Student: Here is the puzzle I see at this site. The target is an acyl-CoA thioesterase from Alteromonadaceae, and the patch in question mixes greasy side chains with many arginines and lysines and a few acids. A binder has to cover the grease without stranding charges. The binder is a nanobody, and both chains are numbered sequentially.

Target sequence: MKRVALNYNIPFFDVDSYRVVWHGNYPKYLEMSRCALLNDIGCPYGVMEEHGFFFPIVDLQVKYVKPLVFEQKIIIESYLVEWKNRLKINYVIRDQQSGDICTKAKSTQFAVAMAERITQYEMPAFVVDAVNAWMKKDD
Starting nanobody: QVQLQESGGGLVQPGGSLRLSCAASGSTISMYELGWYRQPPGKQREWVATIVNPSYIRYADSVKGRFAISRDNAKNTVYLQMNDLKPEDTAVYYCNADYDFYESWGQGTQVTVSS

Predicted starting complex, target first:
């Protein structure tokens, strides 16, 4: 199971007056890691758009295990779970020093053909091909 | 749901070695992130090591270079090789398996390092 990971230091503008990350910032962390994952695969959102598709998030689940705090050094990880019919991604946010899992999340995206505005039953072939090639690299 | 059972703990002199094993049952571990944690006497449980895949292995600073985590998916087992053991490594060692929104812990195995 290939994971993409980002290091991130929690800045002051992510936290509330109690120095705890406001829950509304979590989708941003997930998106940063998702973009890095898709880029590593060779299917960043720009490439998806060039092929005539966009991929809206249709389900997002976040489990807050431990709060994140100001100046905490974290690792934001993502990995693919499904790419045949839907694009399903799992996420882990962990404390860099302690190794503790602080957050678990998962997202689901559909492919939508931009011109027709029609949801696709299956992921477009260019996505599946890119993922298959990416899975074979370095493994 | 995966179930975990640790073994290989014991009494060892400083500078010695032990290999801990954690056997999994009830499900395969191939999709799981696997880890070792320890609880020293009178202290909170602390992280020791994590393995996701051969390219993703992390260690706590206190054990880097001395401990090695590994997994054998065919045997449904995770290992912790502990070398150059020190008295501060004395603890109950716990195996952990984590995937999706689920987490499982073993019962623990005692490691005592004393002269």
């Amino acid at each position: 199971m290939k994971r993409v990971a980002l290091n991130y230091n929690i800045p002051f503008f992510d936290v509330d007056s109690y120095r705890v990350v406001w829950h509304g910032n979590y989708p941003k962390y997930l998106e940063m890691s998702r973009c890095a994952l898709l880029n590593d695969i060779g299917c960043p959102y720009g490439v998806m758009e060039e092929h005539g598709f966009f991929f809206p998030i249709v389900d997002l689940q976040v489990k807050y295990v431990k709060p994140l705090v100001f100046e905490q050094k974290i690792i934001i990880e993502s990995y693919l779970v499904e790419w045949k019919n839907r694009l399903k991604i799992n996420y882990v946010i962990r404390d860099q020093q302690s190794g503790d899992i602080c957050t678990k999340a998962k997202s689901t995206q559909f492919a939508v053909a931009m011109a027709e505005r029609i949801t696709q039953y299956e992921m477009p072939a260019f996505v599946v091909d890119a993922v298959n090639a990416w899975m074979k690299k370095d493994d | 749901q995966v179930q975990l059972q640790e073994s290989g703990g014991g009494l060892v002199q400083p500078g010695g070695s032990l290999r801990l094993s954690c056997a999994a049952s009830g499900s395969t571990i191939s999709m799981y992130e696997l880890g070792w944690y320890r609880q020293p006497p009178g202290k909170q449980r602390e992280w020791v090591a994590t393995i996701v895949n051969p390219s993703y292995i992390r260690y706590a600073d206190s054990v880097k270079g001395r401990f090695a985590i590994s997994r054998d998916n065919a045997k449904n087992t995770v290992y912790l090789q502990m070398n150059d053991l020190k008295p501060e490594d004395t603890a109950v060692y716990y195996c952990n398996a984590d995937y999706d929104f689920y987490e499982s812990w073993g019962q623990g195995t005692q490691v005592t390092v004393s002269s």

What does it touch at the outset?

Tutor: In the model, CDR1's Glu33 pairs with the target's Arg3 and Arg94 but sits close to its Glu77, a like charge. In CDR2, Val52 lies against Arg3. In CDR3, Asp98 and Asp100 form salt bridges with Lys104 and Lys106, while Phe101 covers the strand around them. Nothing here is measured at the bench: structures are computed, and each effect is called from a structure prediction model's own confidence in the interface.

Student: The first mutant is V52I, in CDR2, where Val52 touches the target's Arg3. Is it predicted to make the binder stickier?

Tutor: No, it is predicted to be less sticky, so the running best stays the start. The mutant's pose is too uncertain to read contacts from, and nothing in them explains the drop.

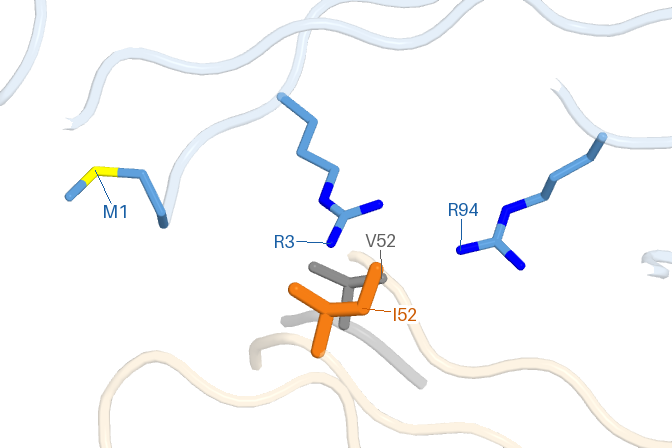
V52I in close-up, old side chain gray, new one orange, with the target's Met1, Arg3 and Arg94 in blue. The close-ups each come from a single predicted structure, whose polar contacts are dashed; the description keeps to bonds found in a majority of the models.

Student: Next, three edits at once: E33A, V52I and F101W. Glu33 has its salt bridges to the target's Arg3 and Arg94, Val52 touches Arg3, and Phe101 spans Gln61, Lys63, Lys104, Ala105 and Lys106. How does this mutant stack up against the running best in predicted binding?

Tutor: Ahead of it, by prediction, and it becomes the running best. The pose shifts. Ala33 rests on Arg3, Ile52 reaches Arg3, Ala5, Ile75 and Glu77, and Trp101 keeps Phe101's footprint while its backbone hydrogen-bonds to Lys104. Trp's larger aromatic surface may help, but the three edits can't be separated.

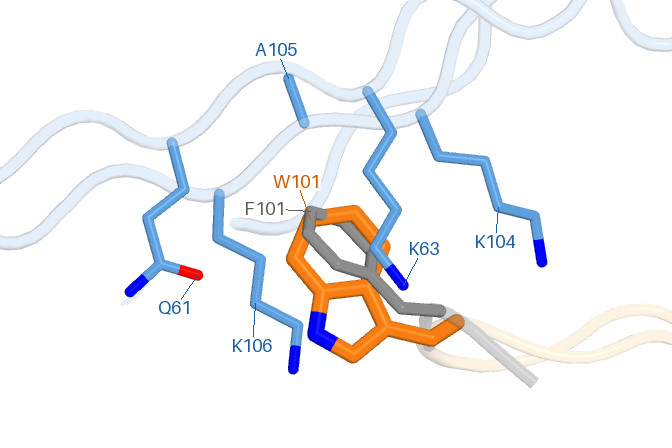
F101W beside the target's Gln61, Lys63, Lys104, Ala105 and Lys106.

Student: Now P54I with W101F. Pro54, in CDR2, has no steady target contact, and Trp101 has the broad CDR3 footprint just described. Should this mutant bind the target worse than the running best?

Tutor: Yes, much worse by prediction, so the running best stays. No trustworthy pose emerges to show new contacts. Losing Trp's extra aromatic surface may contribute, but P54I shares the blame.

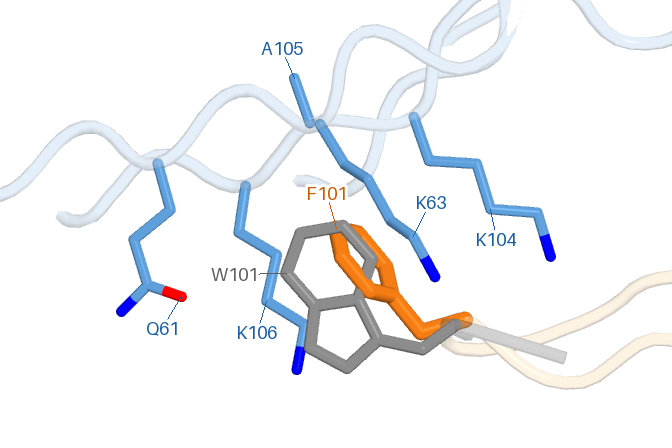
W101F beside the target's Gln61, Lys63, Lys104, Ala105 and Lys106.

Student: Then A33S plus Y99E. Ala33 lies on the target's Arg3, and Tyr99, in CDR3, sits against Tyr79 and Val81. Is this pair predicted to make the binder stickier?

Tutor: No, far less sticky in the prediction, and the running best is unchanged. The model settles on no clear pose. One plausible cause is a charged Glu99 facing Tyr79 and Val81, where an aromatic ring had been, though A33S came along with it.

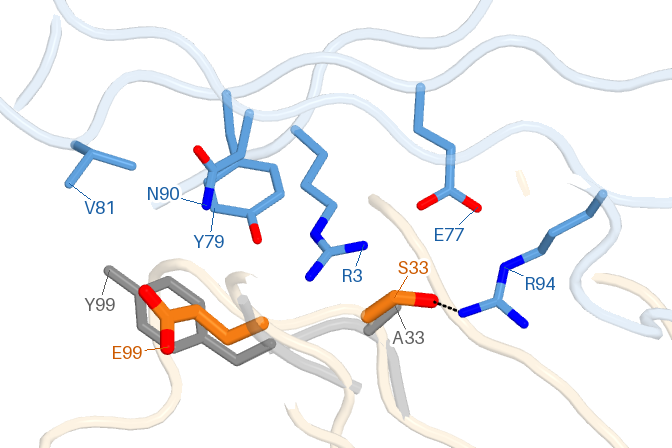
A33S and Y99E near the target's Arg3, Glu77, Tyr79, Val81, Asn90 and Arg94.

Student: Staying in CDR3, take Y99I with D100E. Tyr99 still covers the target's Tyr79 and Val81. Asp100 pairs with Lys106, and its backbone hydrogen-bonds to Tyr79 and Lys104. How does the mutant compare with the running best?

Tutor: Far behind it, as predicted, so it is dropped. Again the pose is unreliable. D100E keeps the charge but lengthens the side chain, which may disturb a tightly held spot; the pair doesn't show which edit matters.

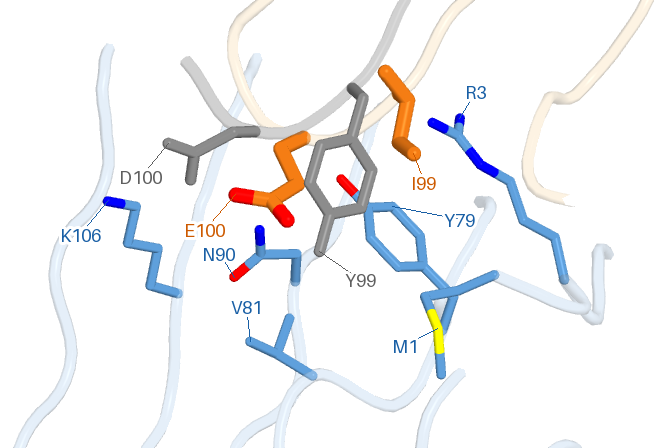
Y99I and D100E near the target's Met1, Arg3, Tyr79, Val81, Asn90 and Lys106.

Student: A single edit next: R58I, in CDR2. In the running best, Arg58 only grazes the target's Asn7. Would we expect this mutant to bind worse?

Tutor: No, it is predicted to bind far better, and it becomes the running best. Ile58 now lies against Ile75. Tyr37 loses a hydrogen bond to the backbone of Gly99, and Asp98 is no longer close to Glu77. The likely reason is that a greasy side chain suits Ile75 better than a charged one.

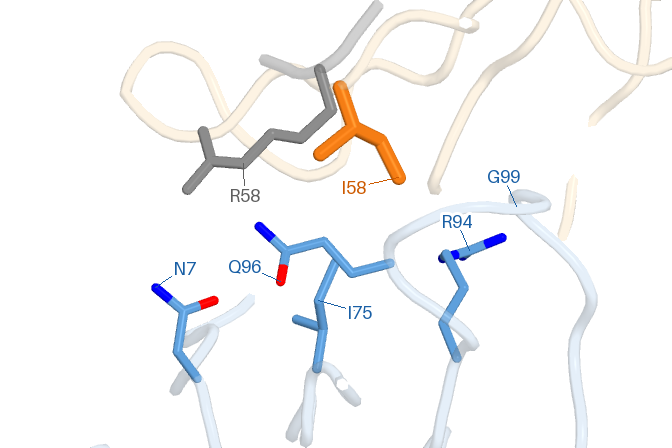
R58I near the target's Asn7, Ile75, Arg94, Gln96 and Gly99.

Student: Now Y32S in CDR1 with S55R in CDR2. Tyr32 has only slight contact with the target's Arg3, and Ser55 has no steady contact. Is the binder likely to get stickier?

Tutor: Yes, predicted stickier, and this mutant is carried forward. Ser32 still only brushes Arg3, while Arg55 now covers Met1. Elsewhere, Met31 gains Trp134, and Trp101's side chain hydrogen-bonds to the backbone of Ala105, but Asp98 loses its salt bridge with Lys104 and Asp100 its backbone hydrogen bond there. Arg55's longer side chain may help by reaching Met1, though the edits came together.

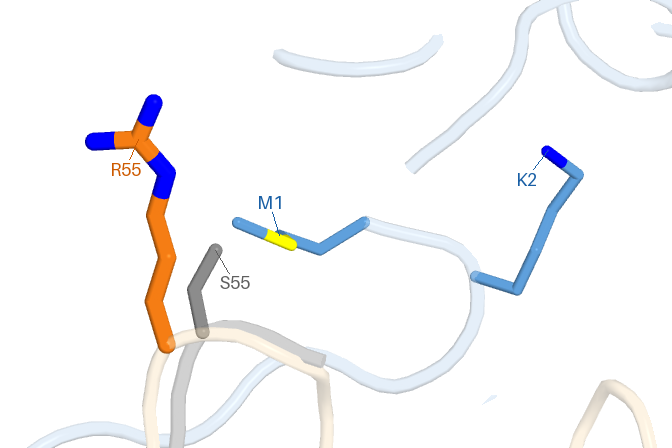
S55R near the target's Met1 and Lys2.

Student: What about I52F and N53F, neighbors in CDR2? Ile52 packs against the target's Arg3, Ile75 and Glu77. Asn53 touches Met1, and its side chain hydrogen-bonds to the backbone of Arg3. How does the mutant rank?

Tutor: Far behind the running best by prediction, so that design stays. The pose can't be trusted. Phe53 can't make Asn53's side-chain hydrogen bond, and two bulky rings may crowd the site, but neither edit is tested alone.

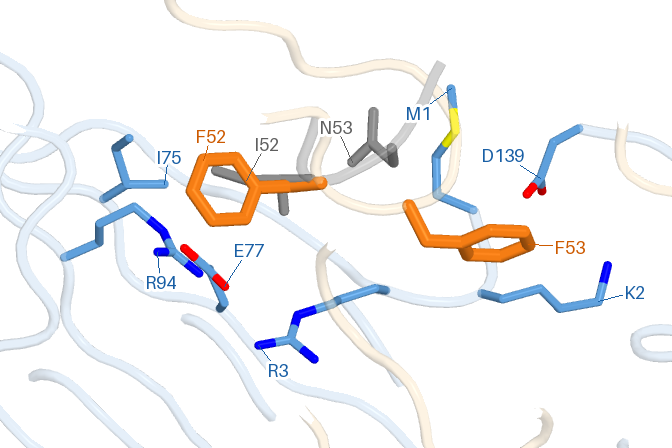
I52F and N53F, laid onto the earlier design's pose, near the target's Met1, Lys2, Arg3, Ile75, Glu77, Arg94 and Asp139.

Student: Consider L34M with Y56T. Leu34, in CDR1, has no steady target contact. Tyr56, in CDR2, covers the target's Ala5, Asn7 and Ile75 and hydrogen-bonds to Asn7. Should this mutant bind worse than the running best?

Tutor: No, better, according to the prediction, and it becomes the running best. Met34 still makes no steady contact. Thr56 keeps Ala5 and Ile75 but gives up Asn7, while Met31 gains Lys2 and Ile58 gains Gln96. Perhaps the smaller Thr56 lets its neighbors settle closer, but L34M could matter too.

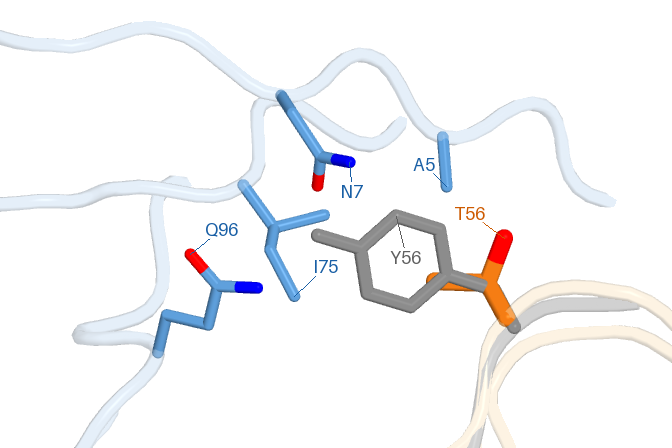
Y56T near the target's Ala5, Asn7, Ile75 and Gln96.

Student: R55F alone, then. Arg55 covers the target's Met1. Does Phe make the binder stickier?

Tutor: No, stickiness is predicted to be about unchanged, so the running best stays. Phe55 covers Met1 as well, which suggests that contact there matters more than a positive charge.

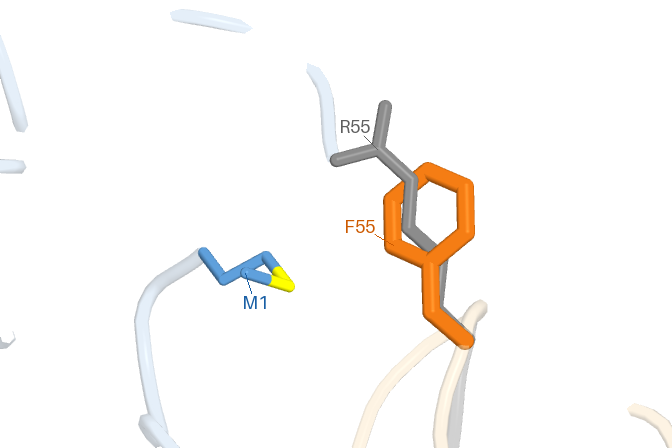
R55F beside the target's Met1.

Student: Now P54F with Y99W. Pro54 now touches the target's Met1 and Asp139, and Tyr99 covers Tyr79 and Val81. How does this mutant stack up?

Tutor: Behind the running best, by prediction, so it isn't kept. Phe54 holds only Asp139 and Trp99 only Tyr79. Met31 also loses Tyr79, and Asp100 loses its salt bridge with Lys106. The larger rings seem to fit less well, though the edits' shares are unknown.

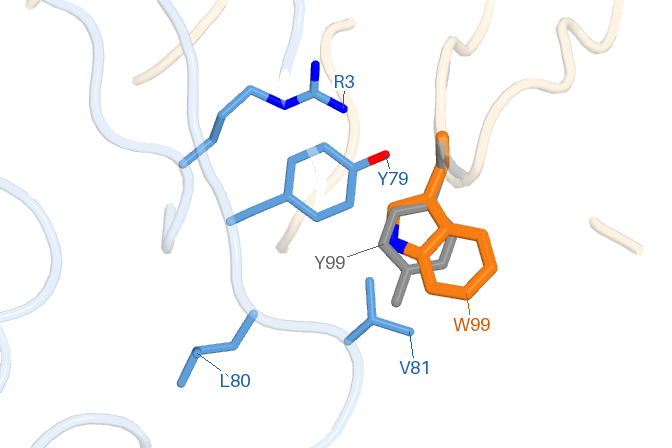
Y99W near the target's Arg3, Tyr79, Leu80 and Val81.

Student: Back to position 58 with I58S. Ile58 covers the target's Ile75 and Gln96. Is Ser expected to bind worse?

Tutor: Yes, worse by prediction, and the running best stands. Ser58 barely reaches Ile75 and Gln96, although Thr50 gains contact with Arg94. A small, polar side chain probably leaves Ile75 poorly covered.

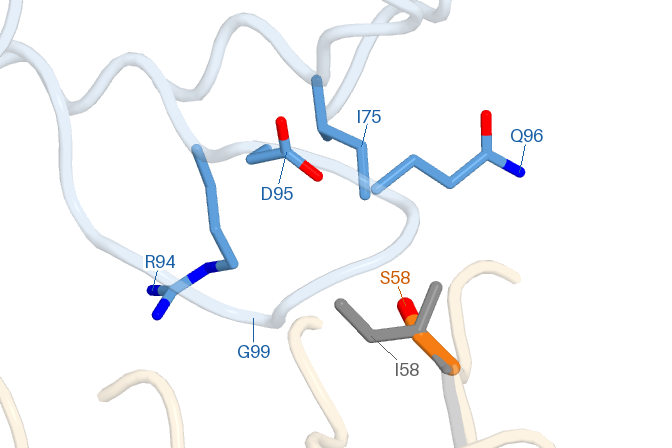
I58S near the target's Ile75, Arg94, Asp95, Gln96 and Gly99.

Student: And I58A together with P54A? Ile58 has the contacts you just gave, and Pro54 touches the target's Met1 and Asp139. Would this pair be stickier?

Tutor: No, predicted less sticky, so it is set aside. Ala54 has no steady contact, and Ala58 only grazes Ile75 and Gln96, while Thr50 again gains Arg94. Ala is greasy but short, so lost coverage is the likely reason, shared between both positions.

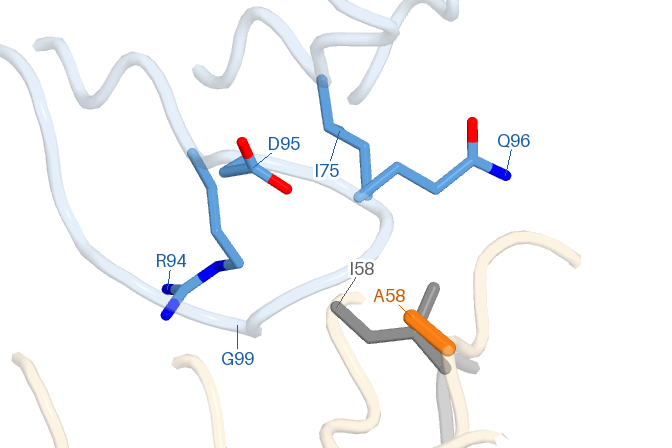
I58A near the target's Ile75, Arg94, Asp95, Gln96 and Gly99.

Student: Next, S32L with R55K. Ser32 brushes the target's Arg3, and Arg55 covers Met1. How does the mutant compare?

Tutor: Roughly level with the running best in the prediction, so there is no replacement. Leu32 still only brushes Arg3, and Lys55 still covers Met1. Ser30 gains Lys2 and Arg71 a salt bridge with Asp139, but Asp98 again sits close to Glu77. Keeping the Met1 contact may be why little changes.

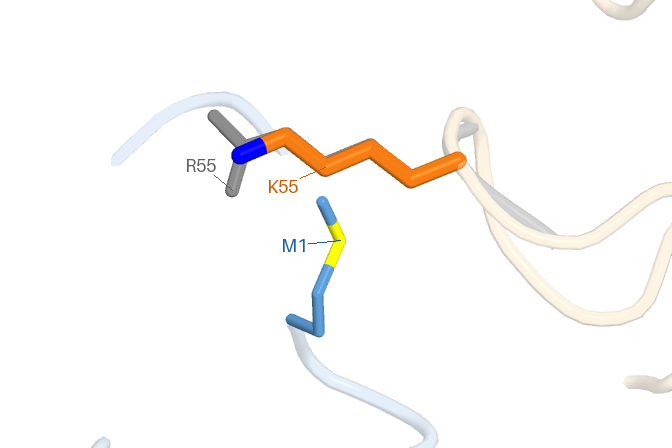
R55K beside the target's Met1.

Student: Y99I returns, this time by itself. Tyr99 covers the target's Tyr79 and Val81. Should it bind worse than the running best?

Tutor: No, about the same by prediction, and the running best stays. Ile99 keeps Tyr79 but not Val81, and Asp100 loses its hydrogen bond to Asn90 and its salt bridge with Lys106. Ile is still greasy enough to cover Tyr79, which may offset those losses.

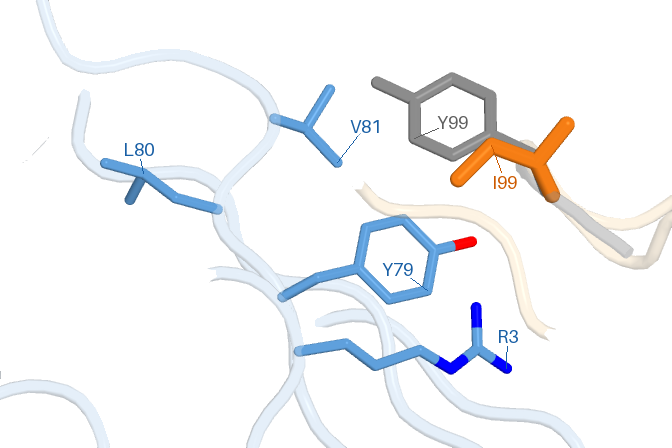
Y99I near the target's Arg3, Tyr79, Leu80 and Val81.

Student: Last, S30L, P54T and D98V. Ser30 grazes the target's Lys2 and Asp139, and Pro54 covers Met1 and Asp139. Asp98 touches Ile101 and holds Arg3 through a salt bridge and a backbone hydrogen bond. Is this mutant stickier?

Tutor: No, far less sticky by prediction, so the running best remains. Leu30 covers Lys2, Thr54 barely reaches Met1 and Asp139, and Val98 keeps the backbone hydrogen bond and Ile101 but not the salt bridge. Losing that charge pair is a likely contributor, though three edits changed together.

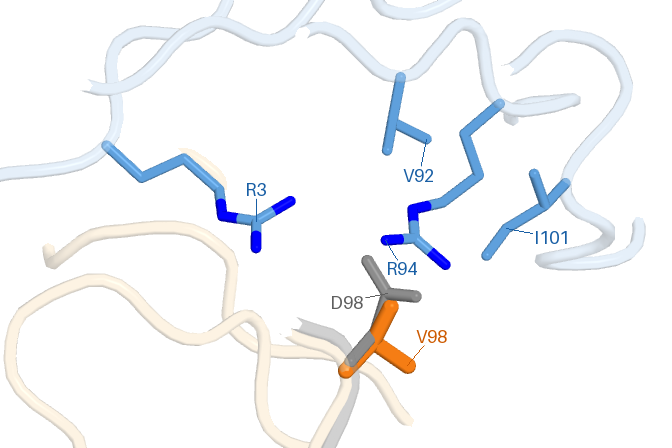
D98V near the target's Arg3, Val92, Arg94 and Ile101.

Student: So which design is the overall best?

Tutor: The L34M and Y56T mutant, predicted to be far better than the start. It also carries E33A, V52I, F101W, R58I, Y32S and S55R.

Final nanobody: QVQLQESGGGLVQPGGSLRLSCAASGSTISMSAMGWYRQPPGKQREWVATIINPRTIIYADSVKGRFAISRDNAKNTVYLQMNDLKPEDTAVYYCNADYDWYESWGQGTQVTVSS

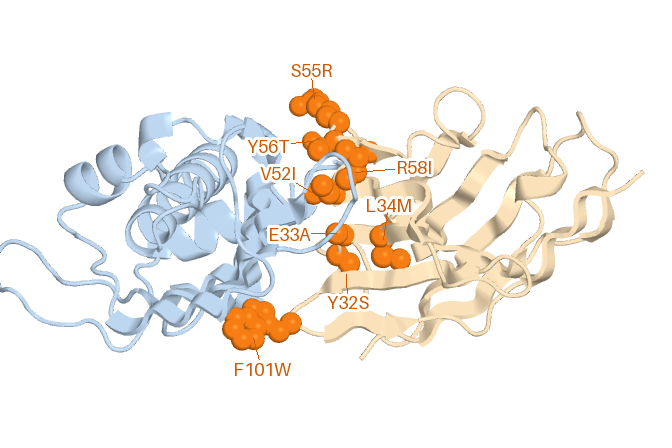
The whole final complex, target pale blue and binder pale orange, with side chains that differ from the start as orange spheres.

Student: What, then, does this target want from a binder?

Tutor: The clearest lesson is at position 58. The predictions favor a large aliphatic side chain against the target's Ile75: Ile beats Arg and Ser in single edits, and Ala falls short in a pair. At 55, they favor a side chain long enough to cover Met1, with Arg, Phe and Lys about equal. At 99, Tyr or Ile serves against Tyr79, while Glu and Trp appear only in weaker pairs.

Other advice is less certain because edits came together. Trp101 looks worth keeping over the lysine-flanked strand, as do Asp98 facing Arg3 and Asp100 near Lys106, although Y99I alone loses that last salt bridge without a predicted penalty. Keep Ile52 and Asn53 rather than two Phe residues, and leave Pro54 alone, since every mutant that changes it is predicted to be worse. Above all, avoid a charged or small side chain against Ile75, and be wary of removing an acid that faces a target arginine: E33A is tolerated within a better mutant, but D98V belongs to a much worse one.